# An antibody Fv against a bacterial DUF86 protein

The target was a bacterial DUF86 domain-containing protein: MPHREWRIRIEDILNAIERTKRHINGLSEDQFSKDEKTIDAVIHTFAIIGEAASCVPREIQKKHPTIPWLEMTDMRNFIIHEYFGVSTRVLWKTIHDDLPMAVPLLKELLK

The starting binder was an antibody Fv: VH: QVQLQQSGAELVRPGTSVKISCKASGYTYFTFLIGWVKQRPGHGLEWIGDIDLKKGDTNYNEKFKGKATLTADTSSSTAYMQLSSLTSEDSAVYFCATSTLRYRYWGQGTTLTVSS VL: DIQMTQSSSSFSVSLGDRTTITCKASEDILGFIAWFQQKPGNAPRLLISGPSNLQTGVPSRFSGSGSGKDYTLSITSLQTEDVATYYCQQLRGLISTFGGGTKLEIK

Predicted starting complex, target first:
């Protein structure tokens, strides 16, 4: 895969993380857990993140081992194949605890 | 695959405390929630709470606040539940299960008997 | 907290018959339900995740359905190994809850 094409996948991840943040903006965890439209929107953006991460070449992933490639790819596997296999608490924690930590690492990769 | 291994049966006196362990293996997702469930003889399943095995934060059923304390040792992938001020009402089988995976994987259960 | 109510605590059913077990949630749970089978001395076994997703290794005579507040577990052509207690669980709220259980017996 040419270097510039995998950069598009990194941009897709970053854009999907930002969309996820906008979807949950202003909600508490309790409100999120009861908001069907927002839950569905988050599940959609998680599938995008996982698919894009899975498309980044292994050689790029190996050069940047602090980026959580396996965990992001697993987002797709859980969401695409097991829509109701992930609790709203897991979705919420991924948005607030895990994805923000990946953002600066992914941005550095694009420089 | 995910495996959950619980500590053995406990026979204890009223008024004491006990700590039950649940060791996990075979899991790689960001968040690893272990749920705890109580089952008294002749009763149904009661959800106690869950704990993030990687980060240590907890969520409790209000009924069990003050009774159950959930902790985690991330380095050993082990969740713990301490039950305090034990009474005969606490005699039950206690299960841990993978909350993250919609309770697909369960520990074998730990029988607690509180007897004077 | 979201309460889960199973309509019966026990059923007696003939071999080969169809039976259904129902759960009603106190508020909409958006299909964040699970169904378990439990036999004495064992941990619960996940049968169905979500309203209808049958788990690997579970016989096809088990099925699930429902939406909103109302969910069912169906067993067609009841077998002797289906004698067990069945539980529903909601996984939408911050506090998860189980239904009271339904014990299935053979006439």
């Amino acid at each position: 895969m040419p270097h510039r094409e995998w950069r598009i996948r990194i941009e897709d991840i970053l854009n999907a993380i930002e969309r996820t943040k906008r979807h949950i903006n202003g909600l508490s965890e309790d409100q999120f857990s009861k908001d069907e439209k927002t839950i569905d929107a988050v599940i959609h953006t998680f599938a995008i993140i996982g698919e894009a991460a899975s498309c980044v070449p292994r050689e790029i992933q190996k050069k940047h081992p602090t980026i959580p490639w396996l965990e992001m790819t697993d987002m797709r596997n859980f969401i695409i194949h097991e829509y109701f296999g992930v609790s709203t608490r897991v979705l919420w924690k991924t948005i607030h605890d895990d994805l923000p930590m990946a953002v600066p690492l992914l941005k550095e990769l694009l420089k | 695959q995910v495996q959950l291994q619980q500590s053995g049966a406990e026979l204890v006196r009223p008024g004491t405390s006990v700590k039950i362990s649940c060791k996990a293996s075979g899991y790689t997702y960001f968040t690893f929630l272990i749920g705890w469930v109580k089952q008294r003889p002749g009763h149904g399943l009661e959800w106690i709470g869950d704990i993030d095995l990687k980060k240590g934060d907890t969520n409790y059923n209000e009924k069990f606040k003050g009774k159950a304390t959930l902790t985690a040792d991330t380095s050993s992938s082990t969740a713990y539940m301490q039950l305090s001020s034990l009474t005969s009402e606490d005699s039950a089988v206690y299960f841990c299960a993978t909350s993250t995976l919609r309770y697909r994987y369960w520990g074998q259960g730990t029988t607690l008997t509180v007897s004077s | 907290d979201i309460q889960m109510t199973q309509s019966s605590s026990s059923f007696s059913v003939s071999l080969g018959d169809r039976t259904t077990i129902t759960c009603k949630a106190s508020e909409d749970i958006l299909g964040f339900i699970a169904w378990f089978q439990q036999k004495p001395g064992n941990a619960p076994r996940l049968l169905i995740s979500g309203p209808s997703n049958l788990q690997t290794g579970v016989p096809s005579r088990f099925s699930g359905s429902g939406s909103g507040k109302d969910y069912t577990l169906s067993i067609t052509s009841l077998q002797t190994e289906d004698v067990a207690t069945y539980y529903c669980q909601q996984l939408r709220g911050l506090i998860s809850t189980f239904g009271g259980g339904t014990k299935l017996e053979i006439k």

The starting site was mostly helical. Heavy-chain Phe30 lay against target Pro68, Glu71, Met72, Met75 and Asp98, while heavy-chain Asp50, Asp52 and Asp57 formed salt bridges with target Arg89 and Lys93. The light chain reached from target Glu29 and Ile39 to the loop around target Phe84.

Residues are numbered sequentially along each chain, not by an antibody scheme. Nothing was measured experimentally; all structures and binding effects are computational predictions. Each candidate was built on the best design so far, the incumbent, and compared with it.

## Light-chain Pro51Phe

Light-chain Pro51Phe left the binder about as potent as the incumbent, by prediction. The CDR-L2 proline had rested against target Phe84, and the phenylalanine did the same. The larger ring found no additional partner, which may be why it earned nothing. Pro51 stayed.

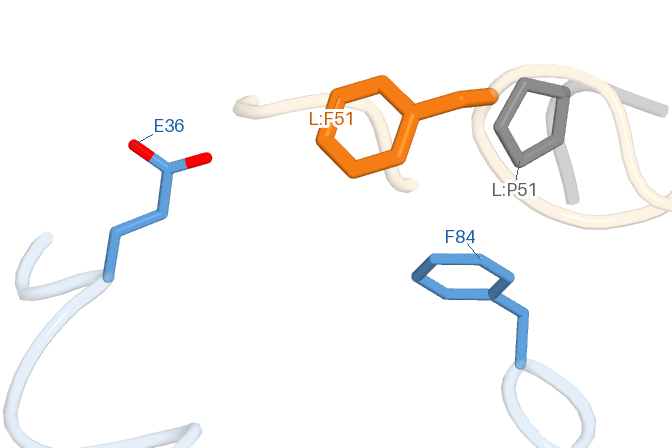
Light-chain Pro51Phe near target Glu36 and Phe84, with the old side chain gray, the new one orange and target residues blue. Only one of the repeated predictions is pictured each time, with dashes for its possible hydrogen bonds; the discussion ignores those that don't recur across predictions.

## Heavy-chain Thr31Tyr and light-chain Phe32Trp

The candidate with heavy-chain Thr31Tyr and light-chain Phe32Trp was predicted to bind far more weakly than the incumbent. Thr31 had touched target Lys93 and hydrogen-bonded to target Asp98, while Phe32 met target Ile39 and Thr88. The candidate could not be placed reliably. Either larger ring may have crowded the interface, and both were discarded.

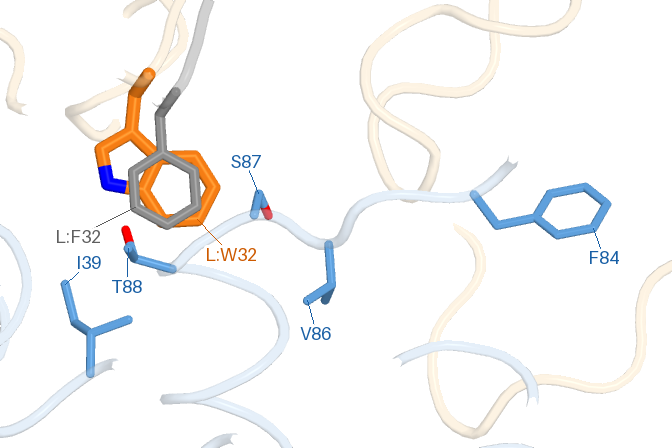
Light-chain Phe32Trp with target Ile39, Phe84, Val86, Ser87 and Thr88.

## Heavy-chain Asp52Trp

In the heavy-chain Asp52Trp variant, the modelled bond with the target was weaker than in the incumbent. The aspartate had sat close to the like charge of target Asp97, but it also formed a salt bridge with target Lys93. No dependable pose emerged with tryptophan. Losing the ion pair and adding bulk probably outweighed any relief from repulsion, and Asp52 remained.

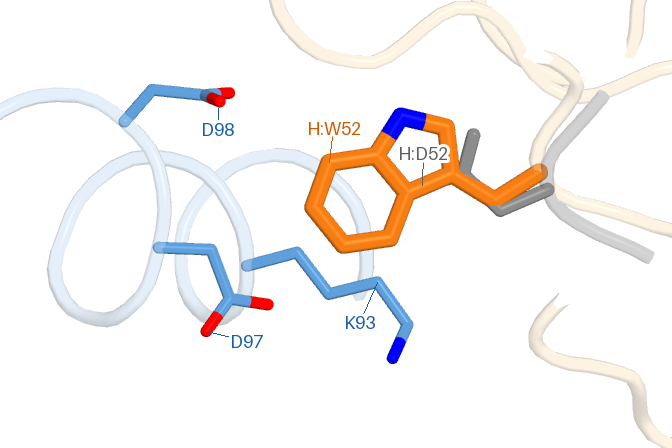
Heavy-chain Asp52Trp with target Lys93, Asp97 and Asp98.

## Heavy-chain Phe30Tyr and Leu33Tyr

The outcome of heavy-chain Phe30Tyr with Leu33Tyr was a large predicted loss of binding. Phe30 had occupied the patch around target Pro68 and Met75, and Leu33 had lain along target Arg89 and Lys93. The pose became uncertain. A hydroxyl might have been hard to bury at the first position, or a ring hard to fit at the second; neither mutation was kept.

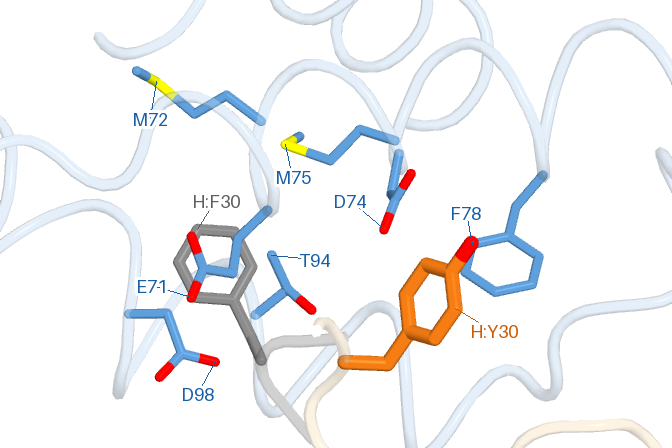
Heavy-chain Phe30Tyr, laid onto the earlier design's pose, with target Glu71, Met72, Met75, Phe78 and Asp98.

## Heavy-chain Leu101Ile and light-chain Ser49Pro

Heavy-chain Leu101Ile with light-chain Ser49Pro left predicted potency essentially level with the incumbent's. Isoleucine preserved the leucine's hydrophobic contact with target Phe78. Proline, having no hydroxyl, gave up the framework serine's hydrogen bond to the target Phe84 backbone and only grazed that residue. The bond seemed dispensable, unless the isoleucine compensated. The incumbent stood.

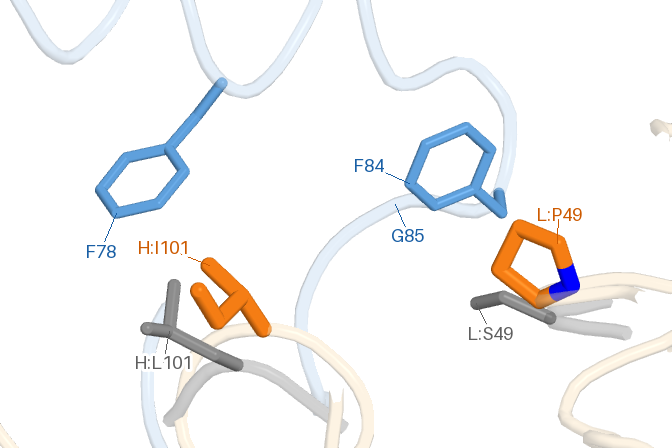
Heavy-chain Leu101Ile and light-chain Ser49Pro with target Phe78, Phe84 and Gly85.

## Heavy-chain Asp57Arg and light-chain Phe32Trp

With heavy-chain Asp57Arg and light-chain Phe32Trp, the candidate was computed to bind much more weakly than the incumbent. Asp57 had paired with target Arg89 and Lys93, so an arginine there would be expected to meet repulsion. No credible pose was found, however, and the tryptophan replacing Phe32 beside target Ile39 had already appeared in another large loss. Either could have been responsible, and both were dropped.

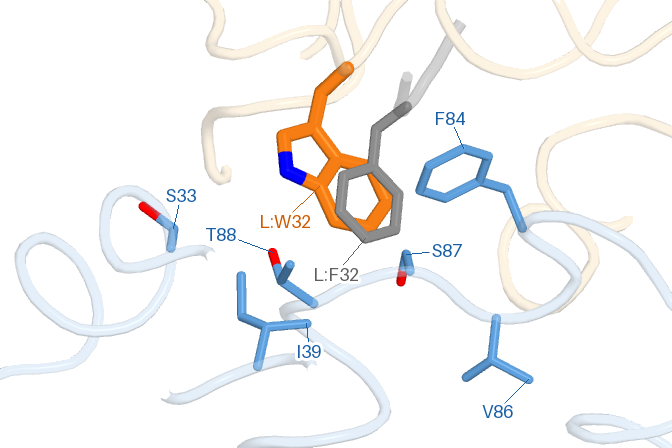
Light-chain Phe32Trp with target Ser33, Ile39, Phe84, Val86, Ser87 and Thr88.

## Heavy-chain Asp57Leu and light-chain Gly50Ala

In the variant combining heavy-chain Asp57Leu and light-chain Gly50Ala, predicted binding was far weaker than in the incumbent. Leucine resembles aspartate in size but cannot form its salt bridges to target Arg89 and Lys93. Gly50 had only brushed target Phe84, though even a methyl group can strain a loop. With the pose unresolved, the missing charge was a plausible but unproven cause. Neither mutation was retained.

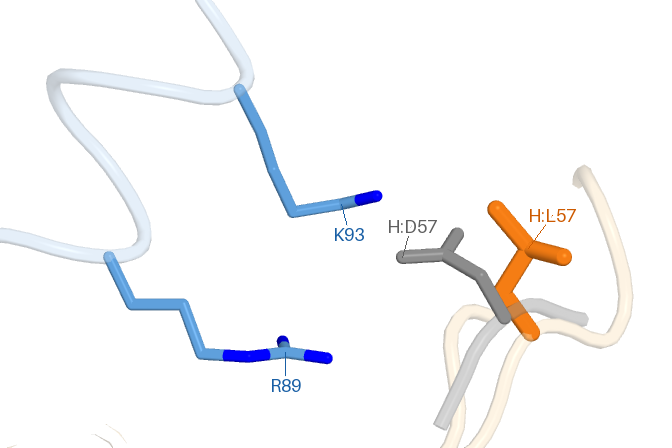
Heavy-chain Asp57Leu with target Arg89 and Lys93.

## Heavy-chain Tyr29Lys and Ser99His

Heavy-chain Tyr29Lys with Ser99His produced a large predicted gain in binding. The pose shifted. Whereas Tyr29 had lain against target Asp74 and Phe78, the lysine reached target Pro68 and Glu71, hydrogen-bonding to the target Pro65 backbone and, through its own backbone, to Glu71. In CDR-H3, Ser99 had made no steady contact, but histidine hydrogen-bonded to target Ser87 and touched target Arg89.

Heavy-chain Lys55 also switched its salt bridge from target Asp98 to Asp97, and heavy-chain Thr28 lost its hydrogen bond to target Asp74. The new polar anchors probably seated the Fv better, though their shares could not be separated here. This candidate became the incumbent.

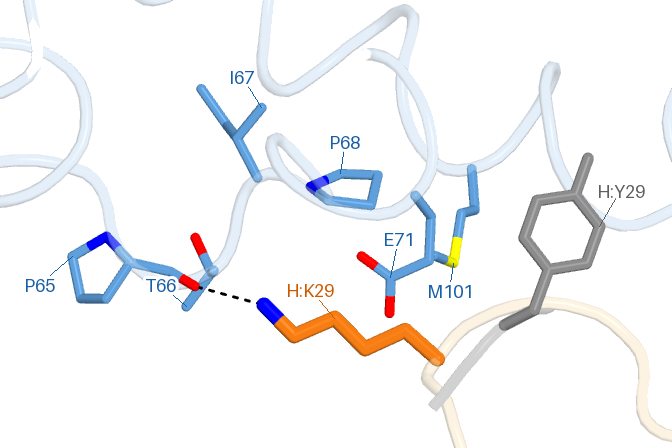
Heavy-chain Tyr29Lys, with the old binder laid onto the new pose, beside target Pro65, Thr66, Ile67, Pro68 and Glu71.

## Heavy-chain Thr28Lys and Asp57Tyr

Heavy-chain Thr28Lys with Asp57Tyr rendered the binder far less potent than the incumbent in the prediction. Thr28 had been only marginally in contact with target Glu71, and the lysine gained a salt bridge to target Asp74. The tyrosine, however, merely skimmed target Arg89 and Lys93, and a salt bridge from heavy-chain Arg104 to target Glu82 also disappeared. Both mutations were rejected. Every replacement of Asp57 had now accompanied a large loss, suggesting that its charge mattered, although none was tested alone.

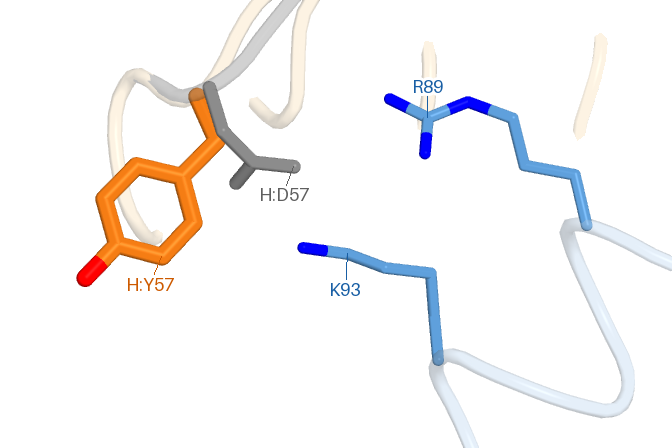
Heavy-chain Asp57Tyr with target Arg89 and Lys93.

## Light-chain Gly93Ser

The light-chain Gly93Ser candidate was predicted to bind more strongly than the incumbent. The CDR-L3 glycine had just reached target Thr88, and the serine made no steady target contact, so the contacts did not explain the gain. Serine may have stiffened the loop between light-chain Arg92 and Leu94. The mutation was carried forward.

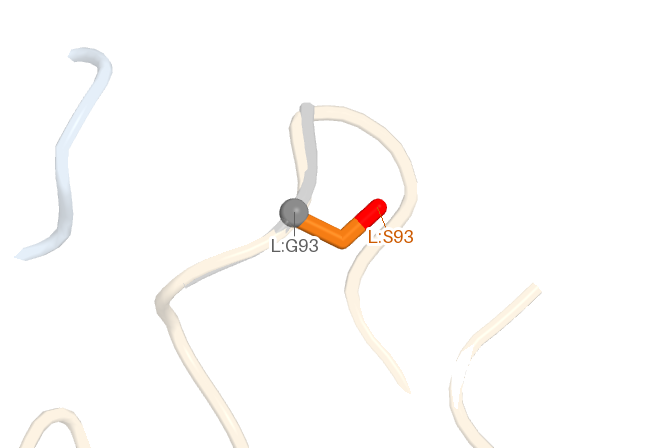
Light-chain Gly93Ser, with no target residue close enough to be drawn.

## Heavy-chain Phe30Asn

In the heavy-chain Phe30Asn variant, the computed bond was weaker than in the incumbent. The phenyl ring had contacted target Pro68, Glu71, Met75, Thr94, Asp98 and Met101, whereas asparagine kept only a glancing contact with Asp98. A small polar amide presumably left this partly hydrophobic patch unfilled. Phe30 was retained.

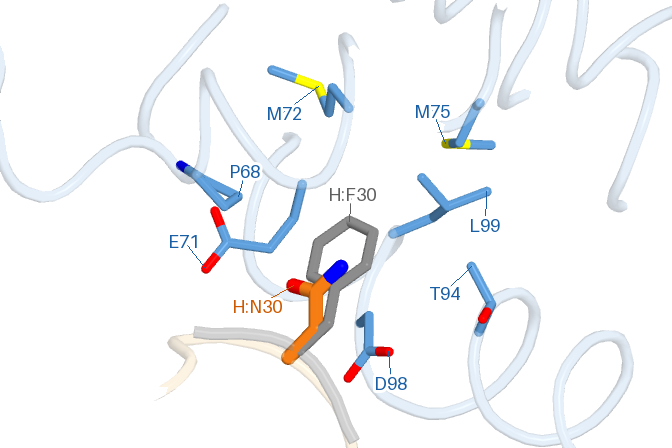
Heavy-chain Phe30Asn with target Pro68, Glu71, Met72, Met75, Thr94 and Asp98.

## Heavy-chain Lys29Met and light-chain Gly50Arg

The predicted result of heavy-chain Lys29Met with light-chain Gly50Arg was a severe loss of binding. Methionine is long and flexible like lysine but lacks the amino group that had bonded to the target Pro65 backbone. Arginine added bulk and charge where Gly50 had lightly touched target Tyr83, Phe84 and Gly85. No trustworthy pose was available to distinguish these explanations, and the incumbent held.

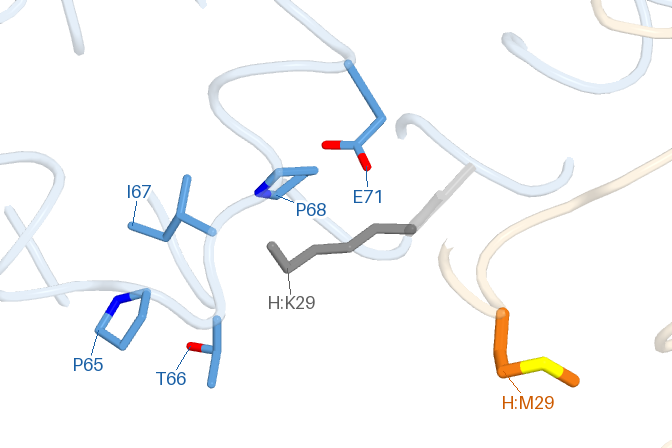
Heavy-chain Lys29Met, laid onto the earlier design's pose, with target Pro65, Thr66, Ile67, Pro68 and Glu71.

## Light-chain Leu94Glu

Light-chain Leu94Glu made the binder less potent than the incumbent, as modelled. Leucine had rested against target Glu29 and Asp30. Glutamate still touched Glu29 but brought a negative charge close to both carboxylates, so repulsion was the likely cost. Leu94 stayed.

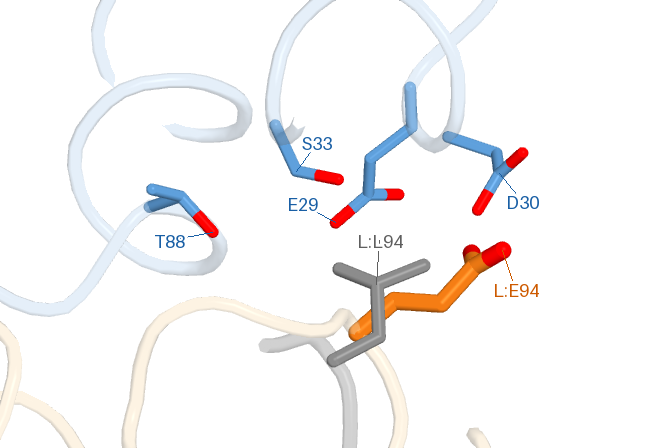
Light-chain Leu94Glu with target Glu29, Asp30, Ser33 and Thr88.

## Heavy-chain Lys29Phe

The heavy-chain Lys29Phe candidate was expected to bind far more weakly than the incumbent. The lysine's contacts with target Pro65 through Pro68 and with Glu71 vanished, and the ring settled against target Asp74, much as the original tyrosine had. The pose shifted, and heavy-chain Lys55 returned from target Asp97 to Asp98. This single mutation suggested that Lys29 was holding the Fv in its more favorable register, and the lysine was kept.

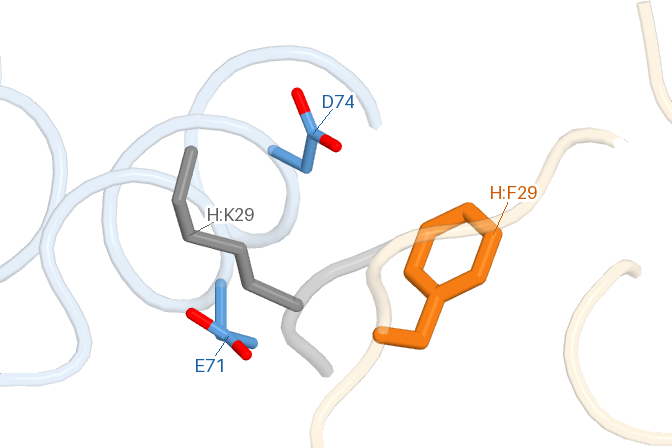
Heavy-chain Lys29Phe, with the old binder laid onto the new pose, beside target Glu71 and Asp74.

## Heavy-chain Lys55Tyr and light-chain Phe32Gln

In the variant with heavy-chain Lys55Tyr and light-chain Phe32Gln, the predicted bond was much weaker than in the incumbent. Tyrosine traded the salt bridge with target Asp97 for hydrogen bonds to that residue's backbone and to target Asp98. Glutamine lost the ring's contacts with target Ile39, Val86, Ser87, Thr88 and Leu91, scarcely reaching target Phe84. The pose moved, and heavy-chain Lys29 lost its bond to target Pro65. The new hydrogen bonds apparently could not offset these losses, and both mutations were discarded.

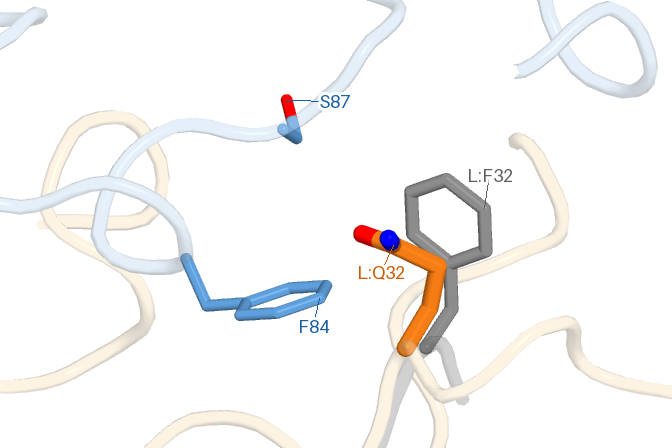
Light-chain Phe32Gln, with the old binder laid onto the new pose, beside target Phe84 and Ser87.

## Heavy-chain Ile34Val and Tyr103Asp

Heavy-chain Ile34Val with Tyr103Asp gave a predicted gain in binding. Neither position, in CDR-H1 and CDR-H3 respectively, contacted the target steadily before or after. Hydrogen bonds from heavy-chain Thr28 to target Glu71 and from heavy-chain His99 to the target Ser87 side chain were actually lost, so the contacts offered no explanation. An indirect effect on loop shape was possible. Both mutations were carried forward.

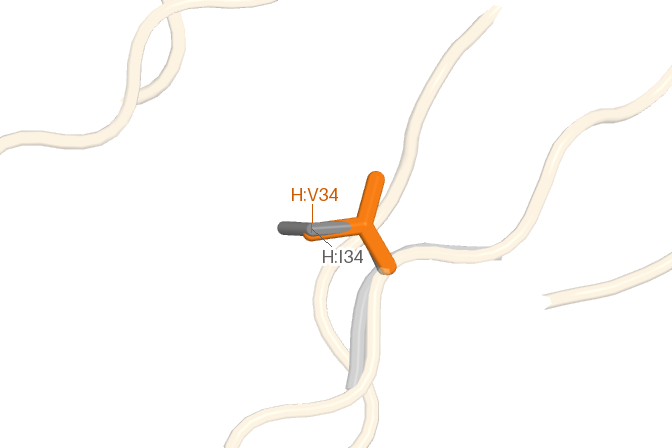
Heavy-chain Ile34Val, with no target residue close enough to be drawn.

## The final design

That candidate was the best overall, with a confidently modelled interface and far stronger predicted binding than the start. It carried heavy-chain Tyr29Lys, Ile34Val, Ser99His and Tyr103Asp, plus light-chain Gly93Ser.

Its sequence was: VH: QVQLQQSGAELVRPGTSVKISCKASGYTKFTFLVGWVKQRPGHGLEWIGDIDLKKGDTNYNEKFKGKATLTADTSSSTAYMQLSSLTSEDSAVYFCATHTLRDRYWGQGTTLTVSS VL: DIQMTQSSSSFSVSLGDRTTITCKASEDILGFIAWFQQKPGNAPRLLISGPSNLQTGVPSRFSGSGSGKDYTLSITSLQTEDVATYYCQQLRSLISTFGGGTKLEIK

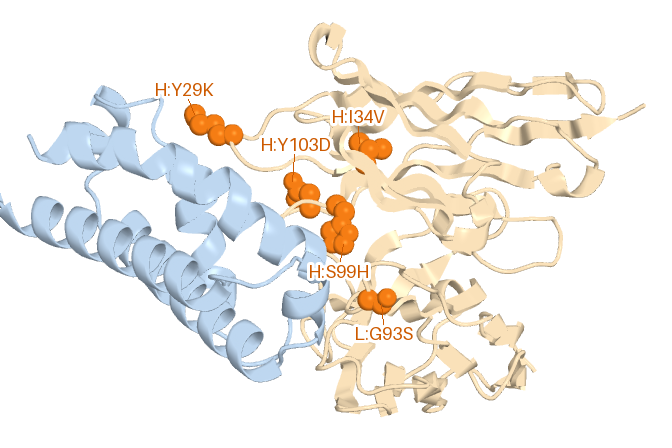
The final complex, with the target pale blue, the binder pale orange and side chains that differ from the start as orange spheres.

## What this target wants from a binder

The predictions favored a heavy-chain CDR-H1 with lysine at 29, able to donate a hydrogen bond to the target Pro65 backbone, and phenylalanine at 30 to cover the patch around target Pro68 and Met75. Opposite target Arg89 and Lys93, they favored carboxylates at heavy-chain 52 and probably 57, accompanied throughout by heavy-chain Asp50. Single mutations argued against an aromatic ring at heavy-chain 29, a small polar residue at 30 and a bulky neutral one at 52, and against an acid at light-chain 94, beside target Glu29 and Asp30.

Paired mutations gave softer support for heavy-chain His99 against target Ser87, heavy-chain Lys55 against target Asp97, and light-chain Phe32 against target Ile39 and Leu91. They also cautioned against enlarging heavy-chain Thr31 and Leu33 or light-chain Gly50. Light-chain 49 and 51 and heavy-chain 101 appeared tolerant of the changes tried. Finally, the predictions favored light-chain Ser93 and the heavy-chain Val34 and Asp103 pair, whose benefit came without any steady contact of their own with the target.